The starting design is a 68-residue minibinder that lays a four-stranded sheet against the helices and loops of an anti-sigma factor antagonist from Longispora.

Target: MAQWGIDETGLTIGFDDRDGCRVLTLTGVMDLAMLGAQERELIGLASGAPGRATVIDLSGVQFCDSTGLGVLVRAAKSLWELGGSLCLAAAQPWVQKIIVTSGMHLAIPLHPTPESARAAAIAAVARLDADETPTG

Starting design: MIDVEKLEGTILTEEEKEYLRNNFKIIKIDNSMLMYKEEDDYLIYVTVLEDDEEDKLYVASVDIIPKR

Modelled complex:
Amino acid sequence: MAQWGIDETGLTIGFDDRDGCRVLTLTGVMDLAMLGAQERELIGLASGAPGRATVIDLSGVQFCDSTGLGVLVRAAKSLWELGGSLCLAAAQPWVQKIIVTSGMHLAIPLHPTPESARAAAIAAVARLDADETPTG
Amino acid sequence: MIDVEKLEGTILTEEEKEYLRNNFKIIKIDNSMLMYKEEDDYLIYVTVLEDDEEDKLYVASVDIIPKR
């Protein structure tokens, strides 16, 4: 079993594509163990969203520390560089508290549900495309 | 004057610790610290890990992100 060291993070990442938005579902713990391969996996999946609209569903995240928050920041930056959008959804109360207390919601929108996050992410891409269509 | 972006990957000196304490807000989560500062148009995040010696603070990342 060669994956033991890589899978020590305690976090799994799944995704589902619907209506031009990719919803990444994170389950477990977001901490130092994400740095490296799992952060690259998260960003790679987020960058593959068909409509460049991405939601990270945090409903399954039981714990997130400062390194986990940093991963979210870097994922957002990577998506914005590609003309995409990122919204967060369904954070459990403790995780929501640290996102709001640190001001991260001022940069990466946080929504109570994946459905509202998806709508916001899609709208954000539409606004970016409207700003990026000079004819002339 | 401290260039915060150059702190990434370093162990903080006492001068750098004092600068961060005086200019950033701090949330401690287990053995990590999120030091953060809100500017007019962006947010600065400094992720700090405390090693077992307690006098050494390692900067795991520095992230600057625009407000939306």
């Amino acid at each position: 079993m060669a994956q033991w060291g890589i899978d020590e993070t305690g976090l799994t990442i799944g995704f589902d594509d619907r209506d031009g938005c990719r919803v990444l579902t994170l389950t477990g713990v977001m901490d130092l163990a994400m740095l490296g391969a799992q952060e690259r996996e998260l960003i790679g999946l987020a960058s593959g969203a068909p409509g460049r609209a991405t939601v990270i569903d945090l409903s399954g995240v039981q714990f997130c520390d400062s390194t986990g928050l940093g991963v979210l920041v870097r994922a957002a930056k990577s998506l914005w560089e590609l003309g995409g959008s990122l919204c967060l959804a369904a954070a459990q109360p403790w995780v929501q508290k640290i996102i709001v207390t640190s001001g991260m919601h001022l940069a990466i929108p946080l929504h109570p549900t994946p459905e509202s996050a998806r709508a916001a992410a899609i709208a954000a891409v539409a606004r970016l495309d409207a700003d990026e269509t000079p004819t002339g | 004057m401290i260039d915060v972006e150059k702190l990434e990957g370093t162990i903080l000196t006492e001068e750098e610790k004092e600068y961060l304490r005086n200019n950033f807000k701090i949330i401690k989560i287990d053995n990590s610290m999120l030091m953060y500062k809100e500017e007019d148009d962006y947010l600065i995040y400094v992720t700090v890990l405390e090693d077992d010696e307690e006098d050494k603070l390692y900067v795991a990342s520095v992230d600057i992100i625009p407000k939306r």

The binder's first two strands meet the target around Ser66 and Ser102. The third reaches target Val73 and Met104, while the fourth and the tail run past target Arg74, Lys77, Trp80 and Leu106. All structures here are computed rather than measured, and every effect on binding is a judgment drawn from a prediction model's assessment of the interface.

Each trial modifies the reference, meaning the best design so far. Residues belong to the binder unless assigned to the target.

## Trial 1: Ile27Leu + Leu34Gly + Leu43Arg + Ser61Gly

These edits span all four strands. Ile27 rests against target Thr101 and Ser102, Leu34 meets target Ser66, Leu43 grazes the target around Gly103, and Ser61 hydrogen-bonds to target Arg74. Predicted affinity falls sharply, and the binder can no longer be placed reliably. Two glycines may loosen the sheet, though their effect cannot be separated from the other edits.

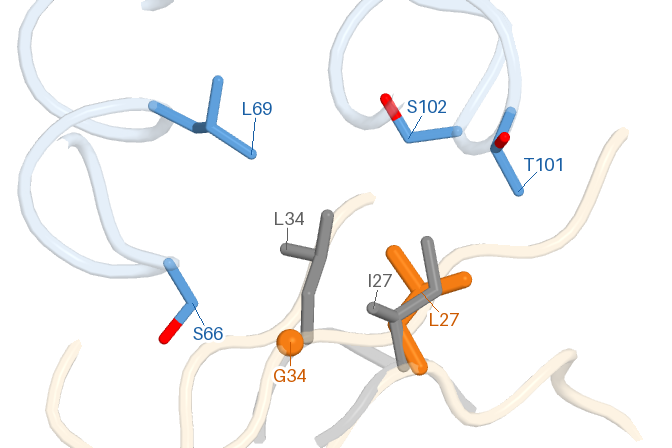
Ile27Leu + Leu34Gly overlaid on the reference pose near target Ser66, Thr101 and Ser102, with old side chains gray, new ones orange and target residues blue. Here and below, any dashes link polar atoms that lie close in one sampled model; the description keeps to bonds found in a majority of the models.

## Trial 2: Met33Ala

Met33, on the second strand, hydrogen-bonds through its backbone to target Ser66. With alanine, predicted binding is reduced. The bond disappears and Ala33 only brushes that serine. Since alanine offers the same backbone groups, the larger side chain probably helps position the strand.

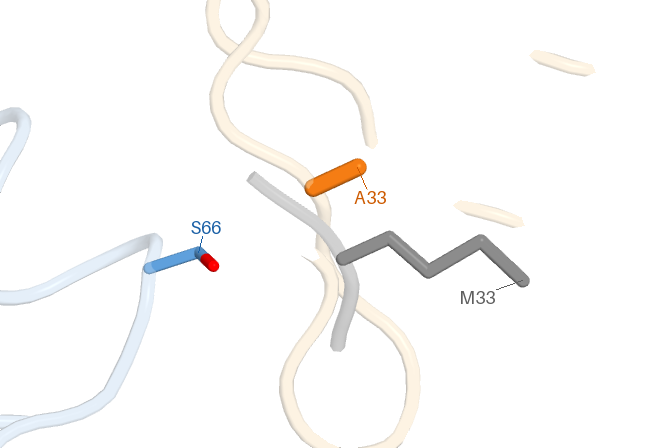
Met33Ala beside target Ser66.

## Trial 3: Ser32Gln + Ser61Asp

Ser32 hydrogen-bonds to the backbone and side chain of target Ser66, and Ser61 to target Arg74. The predicted effect is negative. Gln32 bonds to target Asp65, Ser66 and Thr67, and Asp61 forms a salt bridge with target Arg74, but Leu49 loses target Leu32. The new polar contacts may not repay the lost packing and the cost of shedding water.

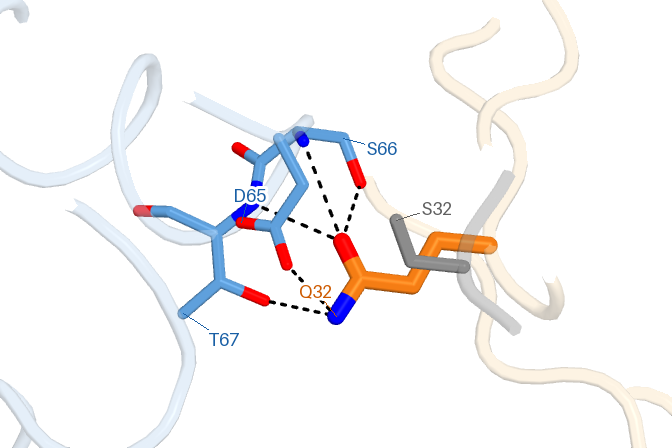
Ser32Gln with target Asp65, Ser66 and Thr67.

## Trial 4: Ile27Asp + Ile29Leu + Leu34Gln + Tyr45Leu

Ile27 and Ile29 cover target Thr101, Ser102, Phe63, Asp65 and Ile98, and Leu34 touches target Ser66. Third-strand Tyr45 sits against target Val73, Ser102 and Met104. The combination is predicted to impair binding severely, leaving no dependable pose. Adding polar groups to packed surfaces while removing an aromatic ring plausibly erodes the hydrophobic contact.

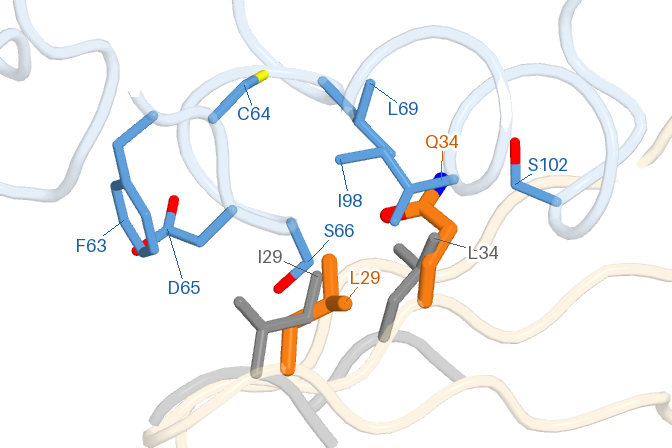
Ile29Leu + Leu34Gln near target Phe63, Asp65, Ser66 and Ile98.

## Trial 5: Leu34Met + Ile65Arg

Leu34 contacts target Ser66, while fourth-strand Ile65 nestles among target Val73, Lys77, Trp80 and Ala107. The pair is computed to be strongly unfavorable, and the binder's placement becomes uncertain. Arginine seems poorly suited to a largely nonpolar patch bordered by lysine, although the methionine may contribute.

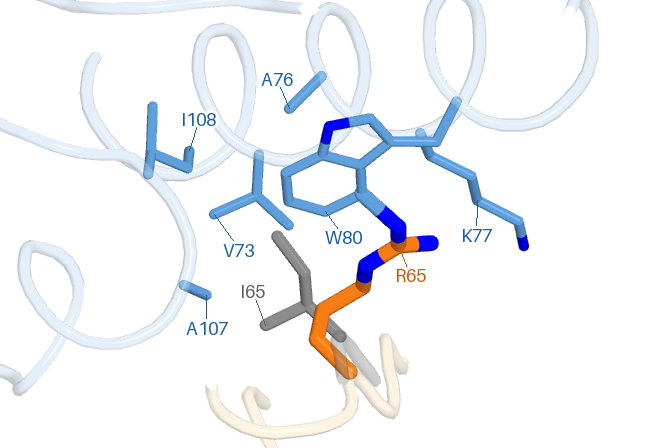
Ile65Arg among target Val73, Lys77, Trp80 and Ala107.

## Trial 6: Leu34Glu + Lys67Arg

Leu34 lies against target Ser66, and Lys67, in the tail, against target Leu106. Predicted binding is greatly reduced, with no trustworthy arrangement to inspect. The tail edit preserves charge, so burying glutamate at position 34 is the likelier cause.

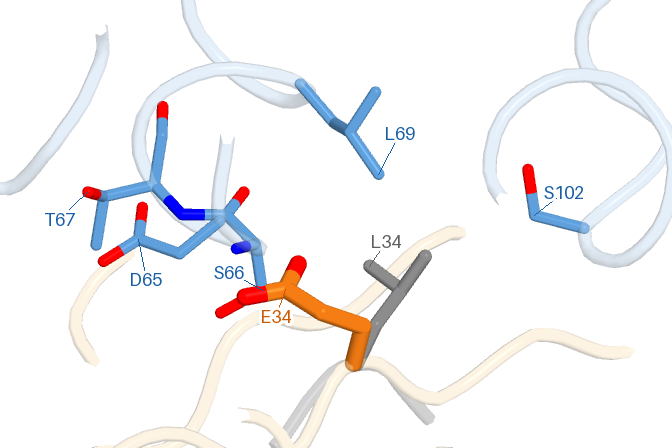
Leu34Glu overlaid on the reference pose near target Asp65, Ser66 and Leu69.

## Trial 7: Tyr36Glu + Glu38Lys + Pro66Asp + Lys67Ser

Second-strand Tyr36 bonds to the backbone of target Thr101 and touches target Ser102. Pro66 meets target Trp80, and Lys67 meets target Leu106, which Glu38 only skims. Predicted affinity falls steeply, and no convincing pose emerges. Replacing two packing rings with acids may be responsible, but neither edit is isolated.

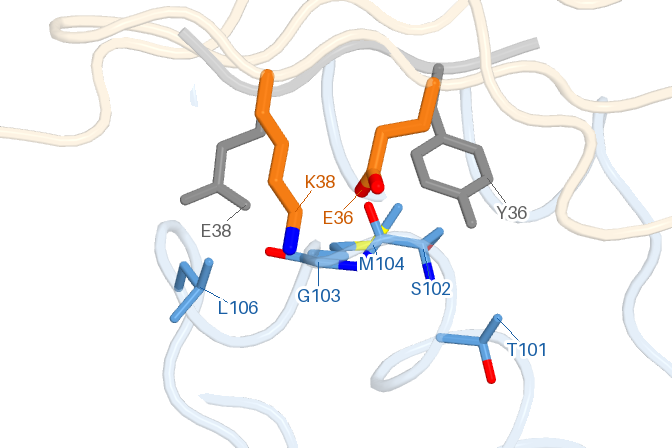
Tyr36Glu + Glu38Lys overlaid on the reference pose near target Thr101, Ser102 and Leu106.

## Trial 8: Ser32Thr

The reference is still the starting design, whose Ser32 hydrogen-bonds to target Ser66. Threonine is predicted to improve binding, and the edit is carried forward. Thr32 keeps the bonds and adds packing against target Asp65 and Ser66, while Leu34 trades its packing on that serine for a backbone hydrogen bond. The added methyl group probably fills space and steadies the strand without sacrificing the hydroxyl.

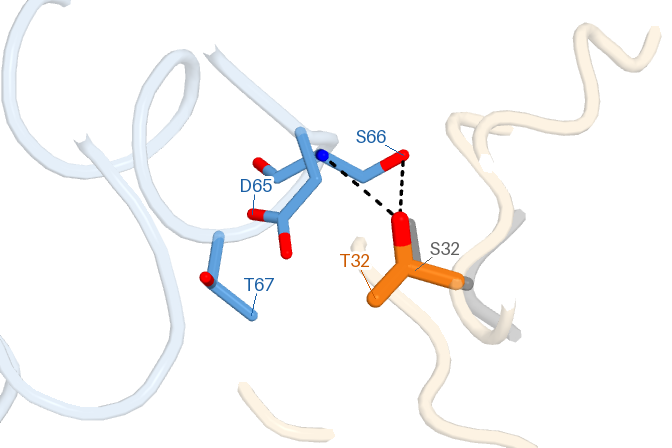
Ser32Thr beside target Asp65, Ser66 and Thr67.

## Trial 9: Leu43Phe + Lys67Leu

In the new reference, Leu43 touches target Gly103 and Lys67 touches target Leu106. Predicted binding is reduced. Both new side chains reach target Leu106, but Arg68 loses its backbone bond to it. Tyr36 and Thr47 also lose packing on target Thr101 and Thr67, respectively, suggesting that a local gain shifts the wider interface.

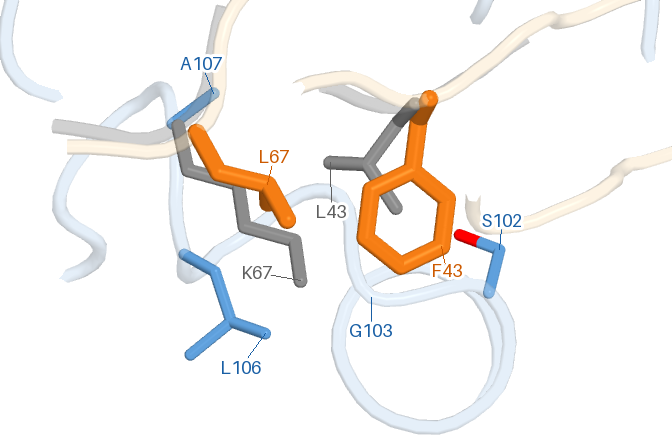
Leu43Phe + Lys67Leu near target Gly103 and Leu106.

## Trial 10: Tyr36Leu

Tyr36 lies across target Thr101 and Ser102. The predicted effect of this lone edit is strongly negative. Leu36 retains only target Ser102, and neighboring Leu43 and Tyr45 lose packing along target Ser102 to Met104, despite new contacts from Lys25 and Ile27. Tyrosine appears to help seat this whole part of the sheet.

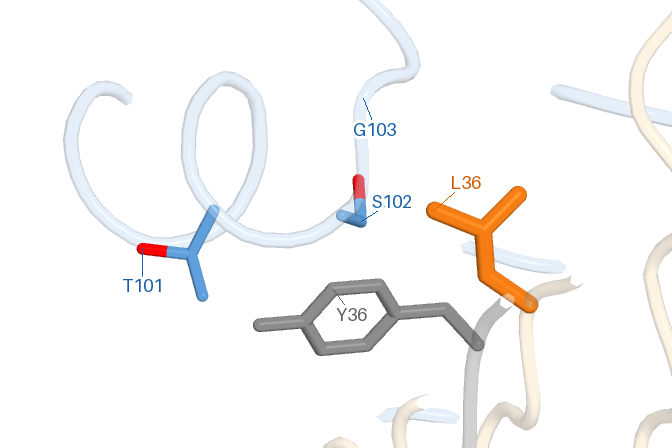
Tyr36Leu with target Thr101, Ser102 and Gly103.

## Trial 11: Tyr45Leu + Ile64Val + Ile65Tyr + Lys67Gln

Tyr45 and Ile65 share target Val73, with Ile65 also reaching target Lys77, Trp80, Ala107 and Ile108. The Ile64 backbone bonds to target Lys77, and Lys67 contacts target Leu106. The set is computed to be highly unfavorable, with no reliable placement. Shrinking one packed side chain while enlarging another may spoil the fit.

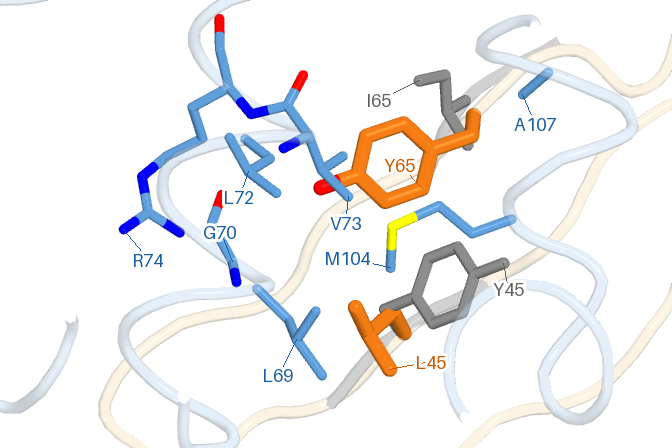
Ile65Tyr + Tyr45Leu overlaid on the reference pose near target Val73, Met104 and Ala107.

## Trial 12: Asp63Glu + Arg68Gln

Fourth-strand Asp63 forms salt bridges with target Arg74 and Lys77. Terminal Arg68 touches target Trp80 and Ala107 and pairs backbones with target Leu106. Predicted affinity rises, and both edits enter the reference. Glu63 keeps the bridges and adds packing on target Lys77, while Gln68 keeps the backbone bond but leaves the tryptophan. Either the longer acid or less positive charge near a basic helix could help.

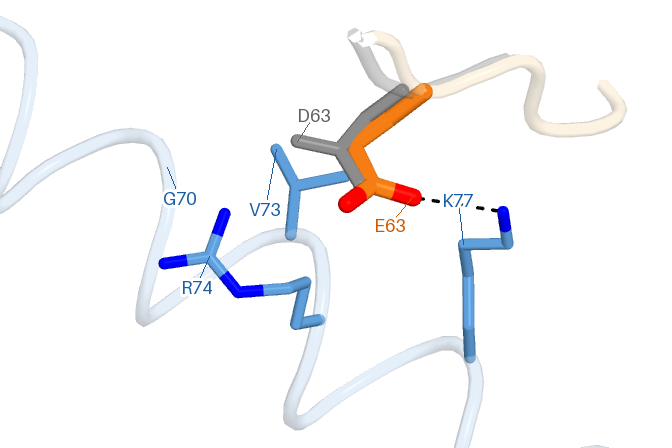
Asp63Glu with target Val73, Arg74 and Lys77.

## Trial 13: Tyr45Arg + Ile64Val

Tyr45 packs against target Ser102 and Met104 and bonds to their backbones, whereas Ile64 now hardly reaches target Lys77. Predicted binding is drastically reduced, and the pose is unresolved. Putting a charge where the ring sits is a more plausible cause than trimming a peripheral isoleucine.

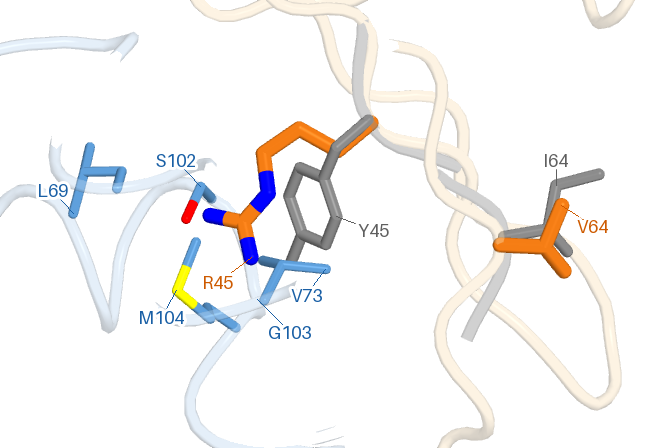
Tyr45Arg + Ile64Val overlaid on the reference pose near target Val73, Ser102 and Met104.

## Trial 14: Phe24Tyr + Thr47Val + Glu50Ile + Glu63Asp

Phe24 and Glu50 make no lasting target contact. Third-strand Thr47 rests on target Ser66 and Thr67, and Glu63 bridges target Arg74 and Lys77. Predicted binding is improved, making this the reference. Val47 keeps the same partners and the restored Asp63 keeps both bridges, while Leu49 loses target Thr67 and Ile65 loses target Trp80. These contacts do not explain the gain, though valine may be easier to bury than threonine.

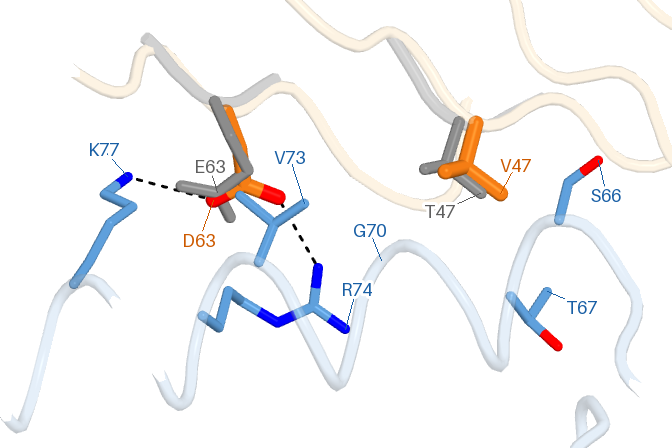
Glu63Asp + Thr47Val near target Ser66, Thr67, Arg74 and Lys77.

## Trial 15: Asp63Arg

Asp63 touches target Val73 and pairs with target Arg74 and Lys77. Arginine is predicted to impair binding heavily, and no credible pose remains. The charge reversal most likely turns attraction to these basic residues into repulsion.

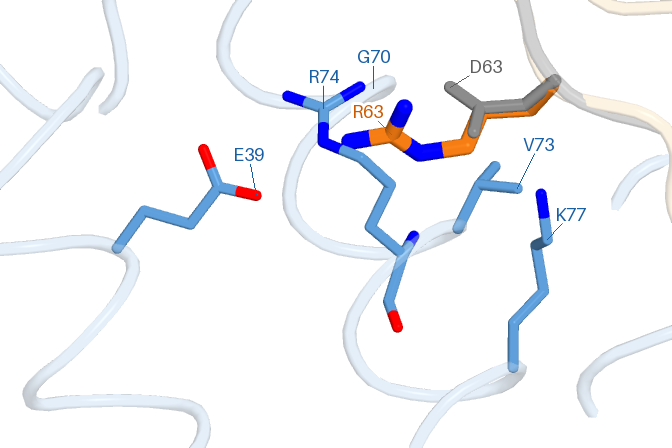
Asp63Arg overlaid on the reference pose near target Val73, Arg74 and Lys77.

## Trial 16: Tyr45Phe

Tyr45 contacts target Val73, Ser102 and Met104, hydrogen-bonding to the backbones of the latter two. Predicted binding is essentially unchanged, and the reference keeps tyrosine. Phe45 preserves the packing without those bonds, although Leu43 loses target Gly103. The ring therefore seems to matter more than its hydroxyl, consistent with the earlier leucine and arginine variants.

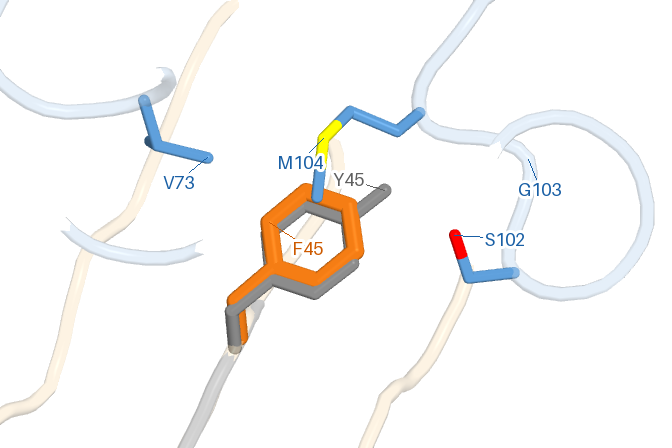
Tyr45Phe against target Val73, Ser102 and Met104.

## Trial 17: Ser61Gln

Ser61, on the fourth strand, hydrogen-bonds to target Arg74. The predicted effect is roughly neutral, so serine stays. Gln61 bonds to the backbone of target Gly70 and packs against it and target Arg74. Elsewhere, Glu8, Ile29 and Ile65 gain contacts with target Arg74, Trp94 and Trp80, respectively. The cost of ordering a longer side chain may offset these additions.

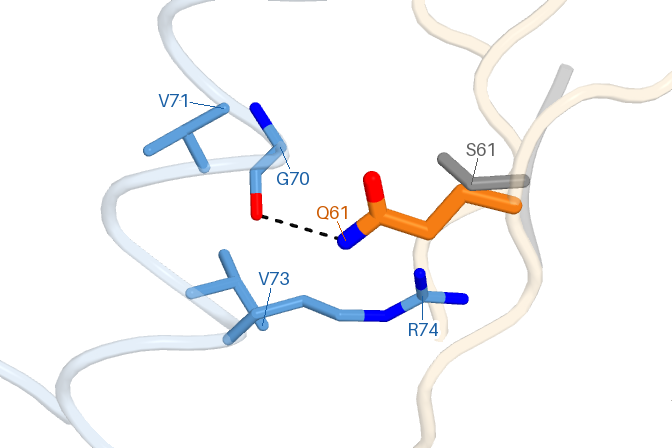
Ser61Gln beside target Gly70 and Arg74.

## The final design and what the target favors

The best design comes from trial 14: MIDVEKLEGTILTEEEKEYLRNNYKIIKIDNTMLMYKEEDDYLIYVVVLIDDEEDKLYVASVDIIPKQ

It differs from the start by Phe24Tyr + Ser32Thr + Thr47Val + Glu50Ile + Arg68Gln. Its predicted binding is greatly improved, and its interface is modelled with confidence. Of these edits, only Ser32Thr is tested alone.

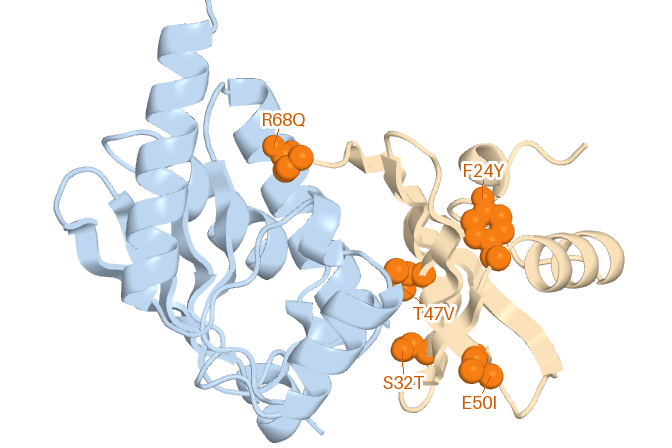
The final complex, with the target pale blue, the binder pale orange and side chains that differ from the start as orange spheres.

The predictions favor a sheet that combines hydrophobic packing with a few well-placed polar groups. The clearest preferences are threonine at binder position 32 against target Asp65 and Ser66, tyrosine at 36 over target Thr101 and Ser102, and an aromatic ring at 45 between target Val73 and Met104. Position 63 calls for an acid, either aspartate or glutamate, facing target Arg74 and Lys77. Methionine is preferred to alanine at 33.

Combined edits give weaker support for keeping isoleucine at 27, 29 and 65, leucine at 34 and 43, valine at 47, and a tail whose backbone pairs with target Leu106. Position 61 accepts serine or glutamine. The predictions disfavor positive charge at 63 and leucine at 36, and probably also glycines within the strands and charges at 34, 45 or 65. Extra contacts alone do not ensure better predicted binding, particularly when existing ones are lost elsewhere.